The target is the toxin RelG: MTYKLSISRKAQKQLAKLPANDYKKVKQTILDLADEPRPAGSKKLKGRNGWRVRQGDYRIIYDIEDDVLVVTVLDAGHRKDIYKK

The starting binder is a nanobody (VHH): EVQLVESGGGVVQPGRSLRLSCAASGFPIGMFLMHWVRQAPGKGLEWIGNIDILGNADYNPSLKSLVTISRDDSTNTLYLQMNSLRAEDTAIYYCARDNPDYLDAEDDLYWGKGTLVTVSS

Modelled complex:
């Protein structure tokens, strides 16, 4: 069972700024969500809809719509950006 | 060093098909959301569609039946296929890349030079 993947414009811009090696790893993690949207280490977000997986120092935020088999990647932020300020 | 160079424009008769190319240099084309936009003489910009890093294309609903966007990552080239061309399709056609430095700005794009398509008898 394979989910259709979509990706937000914001997440695409975030990925475009990654070093090439990190980009490859994060993109592959996203692509793998099509075959398993809830991989080991994934977490449902508290207090909102959505899910989170990690790849290295990056968090990938995404929605799962099981009824229509769609995964939408919303955000691909660096973990260190949470500790700024 | 980022460059986008469109080609394939020219004078074509109504009803014909035409494929435009956009050669990208300075970046891998598959890492960015890529757009096609056109501007008819004396008119504003009209968004044609885009293709995302996953290969999914999205189109202006008014043009959807007439156009197809594709990308060849191995040649770093974006394509616009246009069918059943009409006089109102006369325009300068641009490819454009998102600017990742401005996460919230939808209109801050890196633009190509444009290629003129004239649909005339």

Residues are numbered sequentially along each chain, not by an antibody scheme. The site on RelG includes a strand, Leu5 to Ile7, and a helical surface rich in positive charge, including Arg9, Lys13 and Lys17. Of the nanobody's three binding loops, CDR2 meets the strand, CDR3 covers those basic residues, and CDR1 touches target Arg9, Gln12, Ala16 and Tyr23.

All structures and changes in binding here are computed, not measured. Each design makes replacements in the working design, the best binder so far.

## Design 1: Glu106

Problem: If the binder carries aspartate in place of Glu106, does its predicted binding get stronger?

Solution: Yes, it does. In CDR3, Glu106 offers only a backbone hydrogen bond to target Arg9. Aspartate keeps that bond, rests against Arg9 and forms salt bridges with both Arg9 and Lys13. The shorter side chain seems to position the same charge better. Elsewhere, binder His35 gains a hydrogen bond to Arg9, while binder Met31 loses contact with target Ala16. Asp106 joins the working design.

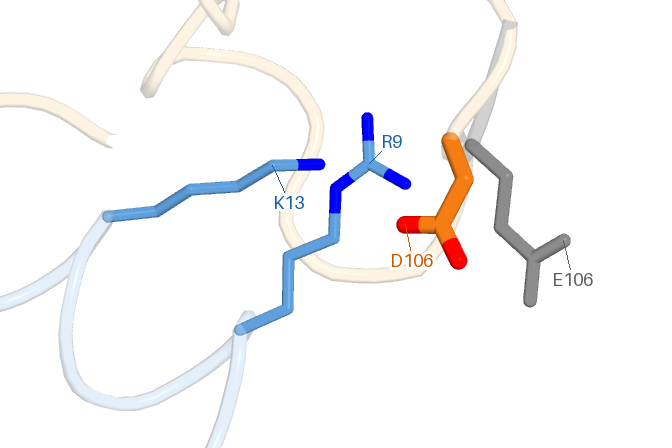
Aspartate (orange) in place of Glu106 (gray), with target Arg9 and Lys13 (blue). The close-ups each come from a single predicted structure, whose polar contacts are dashed; a bond that most other predictions lack is treated as absent in the text.

## Design 2: Pro100

Problem: Could valine in place of Pro100 boost the modelled affinity?

Solution: No, it is predicted to reduce binding sharply. This CDR3 proline lies against target Lys13, Ala16 and Lys17. Valine reaches only the lysines, and binder Ala105 loses its backbone hydrogen bond to Lys13. Proline's ring restricts the backbone, so it may shape the loop as well as fit the helix. Pro100 stays.

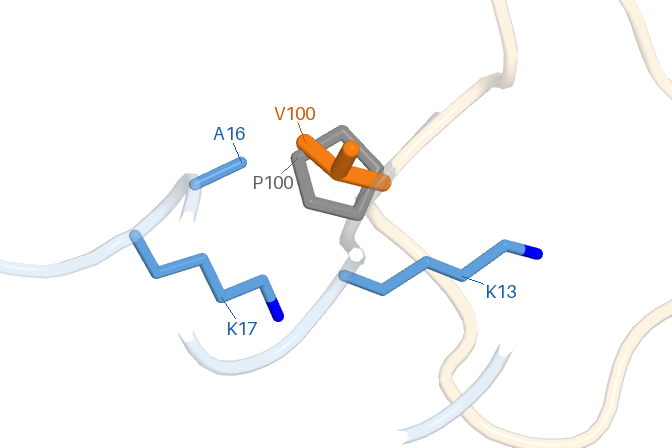
Valine in place of Pro100, with target Lys13, Ala16 and Lys17.

## Design 3: Asp98

Problem: Is any binding penalty expected from methionine in place of Asp98?

Solution: Yes, a large one. Asp98 in CDR3 touches target Arg9 and Lys13 and forms a salt bridge with the arginine. The variant cannot be placed reliably on RelG, so its contacts are unknown. Methionine is uncharged, making loss of the salt bridge a plausible cause. Asp98 stays.

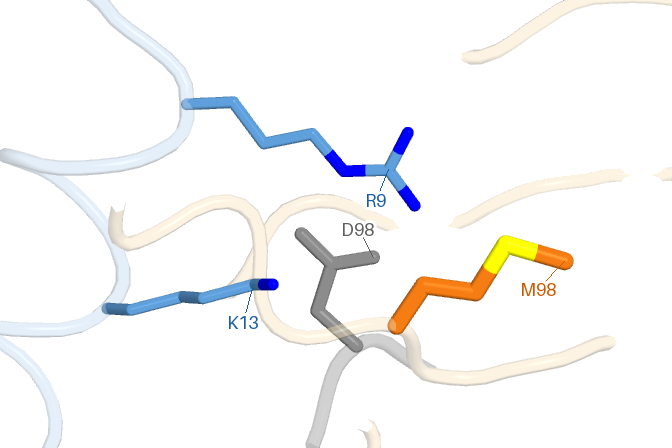
Methionine in place of Asp98, overlaid on the working design's pose, with target Arg9 and Lys13.

## Design 4: Gly30

Problem: With threonine in place of Gly30, does computed binding get stronger?

Solution: No, it stays about the same. Gly30 in CDR1 only grazes target Tyr23 and Lys27. Threonine makes a backbone hydrogen bond to Tyr23, but this contact at the edge of the site apparently adds little. The working design keeps glycine.

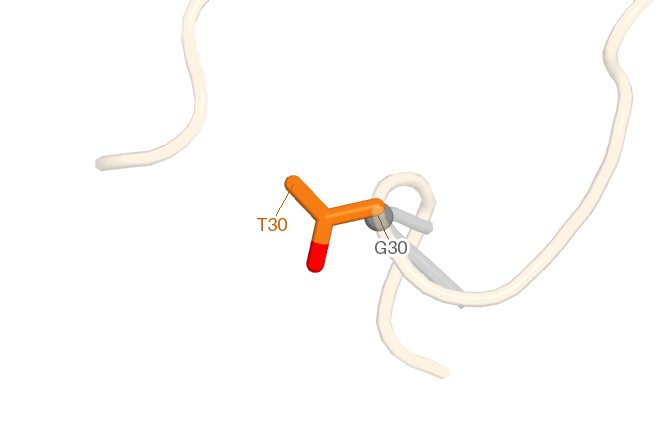
Threonine in place of Gly30, with no target residue near enough to draw.

## Design 5: Phe32

Problem: Could isoleucine in place of Phe32 raise the predicted affinity?

Solution: Yes, it is expected to boost binding. Both side chains touch target Ala16, so the visible difference lies next door in CDR1: binder Met31 regains its contact with Ala16 and adds a backbone hydrogen bond to target Tyr23. A smaller hydrophobic residue may let the loop settle closer. Ile32 is carried forward.

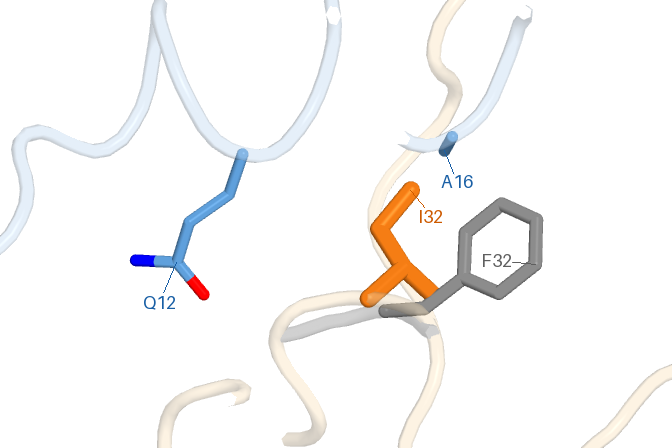
Isoleucine in place of Phe32, with target Gln12 and Ala16.

## Design 6: Leu103

Problem: Is there any predicted binding penalty from tyrosine in place of Leu103?

Solution: Yes, a heavy one. Leu103 in CDR3 nestles against target Lys10, Lys13 and Gln14, whereas tyrosine touches only Lys10. Binder His35 and the backbone of binder Asp106 also lose their hydrogen bonds to target Arg9, and binder Pro100 parts from target Ala16. The bulky ring probably fits poorly and disturbs its neighbours. Leucine remains.

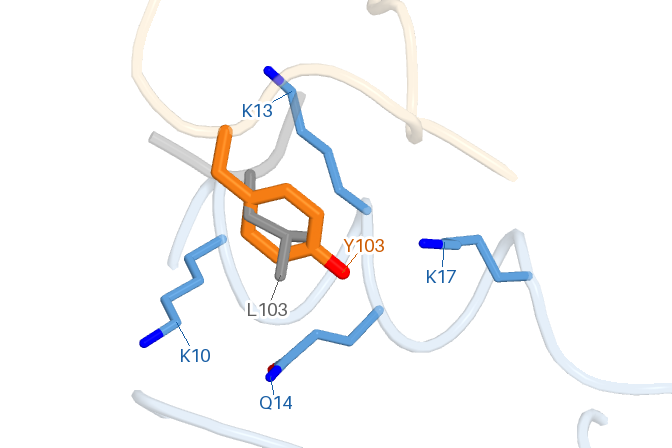
Tyrosine in place of Leu103, with target Lys10, Lys13, Gln14 and Lys17.

## Design 7: Met34 and Ala105

Problem: If the binder carries threonine in place of Met34 and asparagine in place of Ala105, does modelled binding strengthen?

Solution: Yes, it strengthens. Neither residue at position 34 in CDR1 contacts the target steadily, and position 105 in CDR3 keeps its backbone hydrogen bond to target Lys13. Binder Leu33, however, gains a backbone hydrogen bond to target Gln12. The benefit may come indirectly through loop shape, and it cannot be assigned to either replacement alone. Both enter the working design.

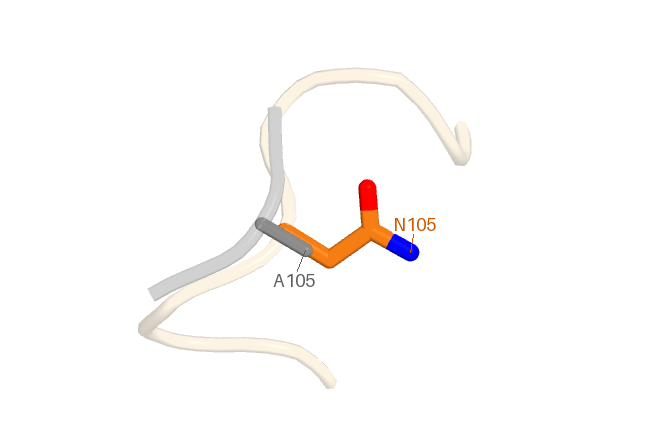
Asparagine in place of Ala105, with no target residue near enough to draw.

## Design 8: Ile53 and Leu54

Problem: Could valine in place of Ile53, with lysine in place of Leu54, boost the computed affinity?

Solution: No, predicted binding falls steeply. In CDR2, Ile53 touches target Ile7 and Gln12 and makes backbone hydrogen bonds to Gln12 and Lys27, while Leu54 covers target Leu5, Ser6 and Ile7. No dependable complex emerges for the variant. Valine offers less hydrophobic surface and lysine brings charge to a largely nonpolar patch, so either could hurt. Neither is kept.

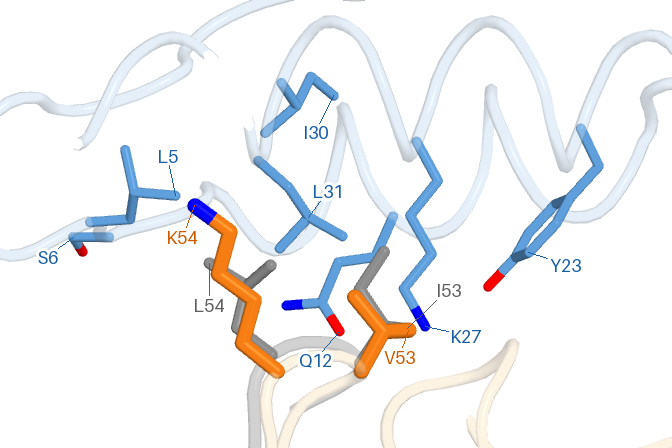
Valine and lysine in place of Ile53 and Leu54, overlaid on the working design's pose, with target residues including Leu5, Ser6, Gln12 and Lys27.

## Design 9: Asp98

Problem: Is any binding penalty predicted for lysine in place of Asp98?

Solution: Yes, a severe one. Aspartate pairs with target Arg9 and sits against target Lys13. Lysine reverses the charge and would presumably repel both, although the variant's position on RelG is too uncertain to show this. The working design is unchanged.

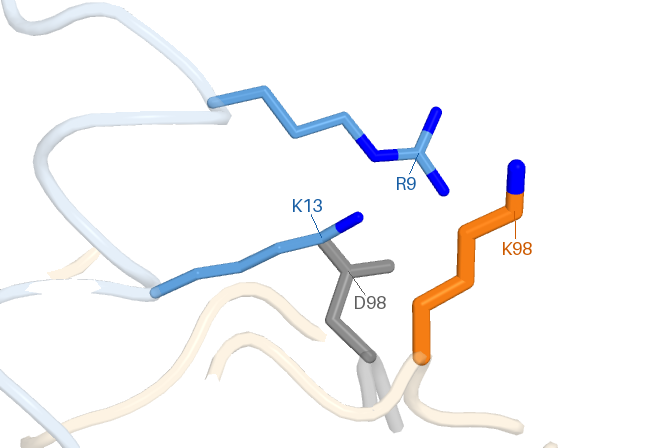
Lysine in place of Asp98, overlaid on the working design's pose, with target Arg9 and Lys13.

## Design 10: Leu54

Problem: With glutamine in place of Leu54, does predicted binding get stronger?

Solution: No, it weakens greatly instead. Leucine lies along the target strand from Leu5 to Ile7, and the variant has no trustworthy placement. A polar amide is probably a poor partner for the strand's hydrophobic side chains, even without a charge. Leu54 stays.

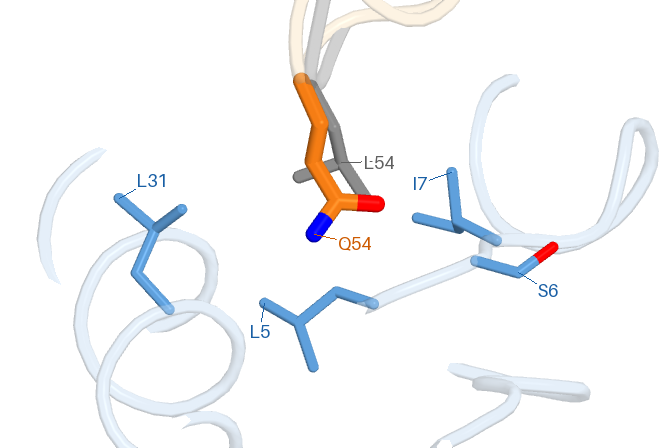
Glutamine in place of Leu54, overlaid on the working design's pose, with target Leu5, Ser6, Ile7 and Leu31.

## Design 11: Asp52 and Asp106

Problem: Could isoleucine in place of Asp52, with phenylalanine in place of Asp106, raise the modelled affinity?

Solution: No, the pair is expected to reduce binding greatly. Asp52 in CDR2 touches target Ile7, and Asp106 forms salt bridges with target Arg9 and Lys13. The new contacts cannot be established. Phenylalanine cannot form those bridges, which may explain the drop, but the replacement at 52 could matter too. Both aspartates remain.

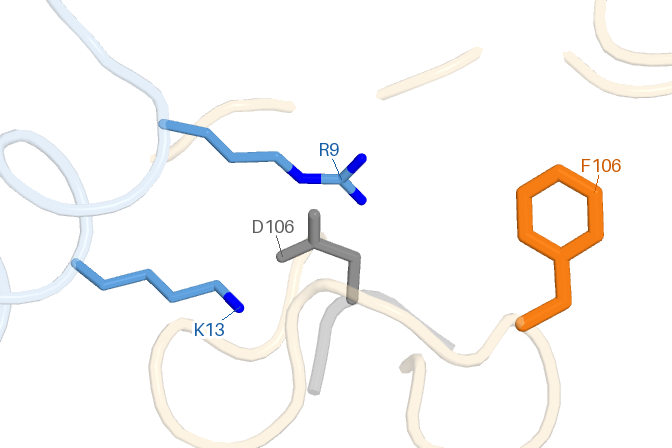
Phenylalanine in place of Asp106, overlaid on the working design's pose, with target Arg9 and Lys13.

## Design 12: His35

Problem: Is there any computed binding penalty from glutamine in place of His35?

Solution: None, and no bonus either. His35 in CDR1 hydrogen-bonds to target Arg9, which glutamine hardly reaches. The bond appears dispensable, perhaps because binder Asp98 and Asp106 already hold that arginine. The working design keeps histidine.

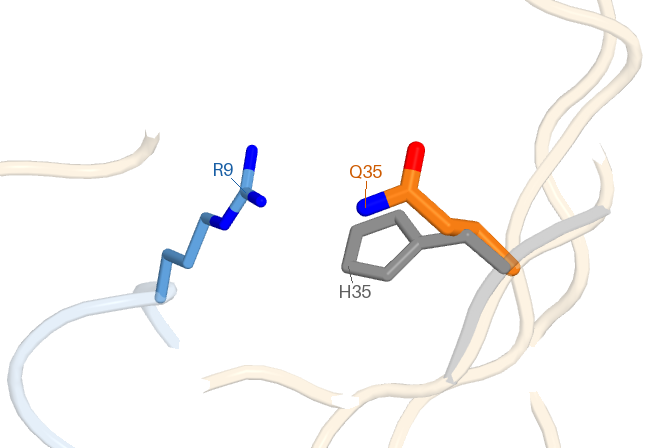
Glutamine in place of His35, with target Arg9.

## Design 13: Asp98

Problem: If the binder carries glutamine in place of Asp98, is binding expected to strengthen?

Solution: No, it is predicted to be far weaker. Glutamine can form hydrogen bonds but cannot reproduce aspartate's salt bridge with target Arg9, and the variant yields no convincing complex. Together with the methionine and lysine results, this suggests a need for negative charge, a short side chain, or both. Asp98 is retained.

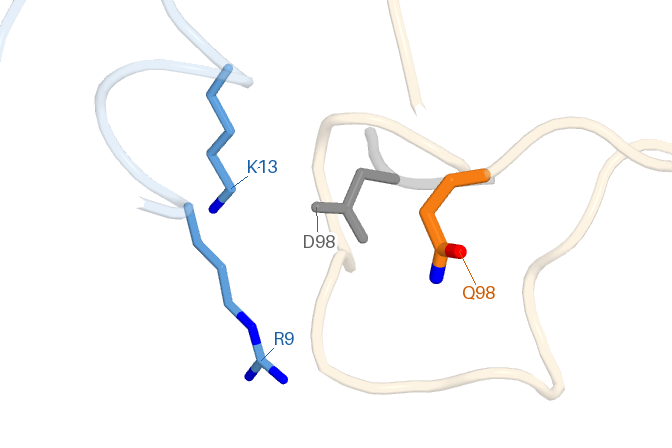
Glutamine in place of Asp98, with target Arg9 and Lys13.

## Design 14: Pro100

Problem: Could lysine in place of Pro100 boost the predicted affinity?

Solution: No, computed binding drops sharply. Proline fits against target Lys13, Ala16 and Lys17, while the variant's placement is unresolved. Repulsion from the target lysines may contribute, but uncharged valine also fares badly, so losing proline's shape and rigidity is the likelier common cause. Proline stays.

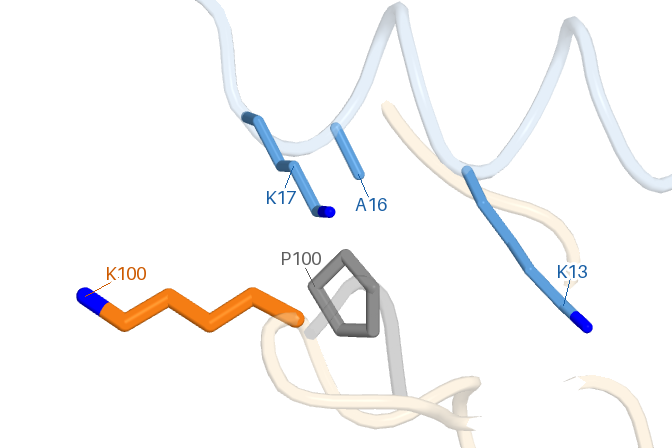
Lysine in place of Pro100, with target Lys13, Ala16 and Lys17.

## Design 15: Leu54 and Pro100

Problem: Is any binding penalty expected from isoleucine in place of Leu54 together with glutamine in place of Pro100?

Solution: Yes, a large one. Leu54 covers the target strand and Pro100 the helix around Ala16, and no reliable contacts are available for their replacements. Losing proline could be enough, given the other results at 100, so the effect of isoleucine alone remains unknown. Neither is adopted.

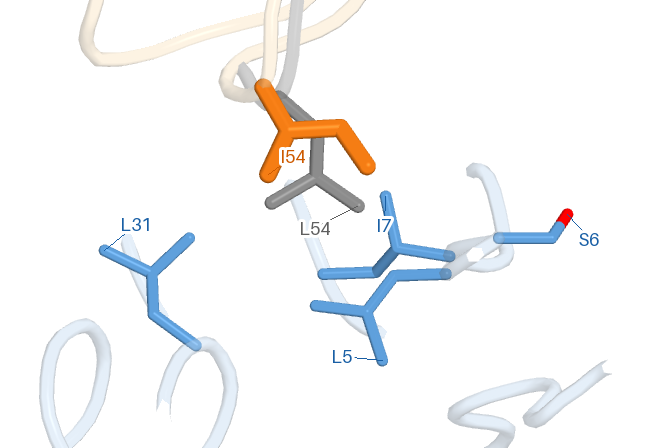
Isoleucine in place of Leu54, overlaid on the working design's pose, with target Leu5, Ser6, Ile7 and Leu31.

## Design 16: Asp52

Problem: With threonine in place of Asp52, does modelled binding get stronger?

Solution: No, it becomes much weaker. Asp52 touches only target Ile7, and the variant cannot be positioned with confidence. That contact does not explain so large a loss, though aspartate might help maintain the shape of CDR2. Asp52 stays.

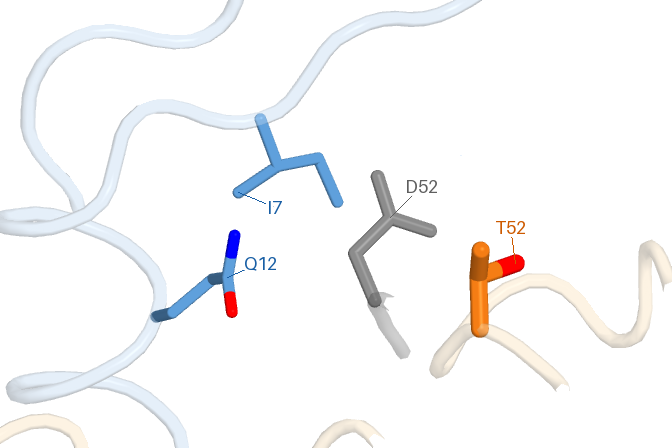
Threonine in place of Asp52, with target Ile7 and Gln12.

## What the predictions favor

Design 7 is the best overall and is predicted to bind far better than the starting nanobody. It carries the replacements Ile32, Thr34, Asn105 and Asp106.

Its sequence is: EVQLVESGGGVVQPGRSLRLSCAASGFPIGMILTHWVRQAPGKGLEWIGNIDILGNADYNPSLKSLVTISRDDSTNTLYLQMNSLRAEDTAIYYCARDNPDYLDNDDDLYWGKGTLVTVSS

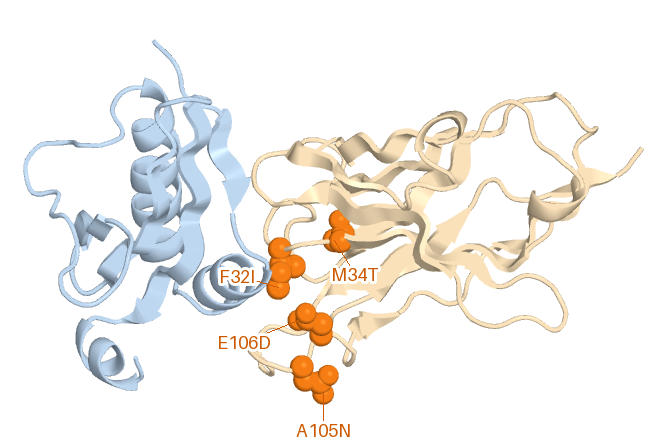
The final complex, with RelG in pale blue, the binder in pale orange and the side chains that differ from the start as orange spheres.

Opposite RelG's Arg9 and Lys13, the predictions favor short acidic side chains: aspartate at binder positions 98 and 106, with even glutamate doing less well at 106. Along the same helix they favor compact nonpolar residues on the binder, namely proline at 100, leucine at 103 and isoleucine at 32. Against the target strand, they favor keeping binder Asp52 and the hydrophobic pair Ile53 and Leu54, although Ile53 is never varied alone. Binder Thr34 and Asn105 are supported only as a pair, while positions 30 and 35 each tolerate the one alternative tried.

The replacements to avoid, by these predictions, are neutral or positive residues at binder position 98, loss of proline at 100, aromatic rings at 32 or 103, polar side chains at 54 and threonine at 52.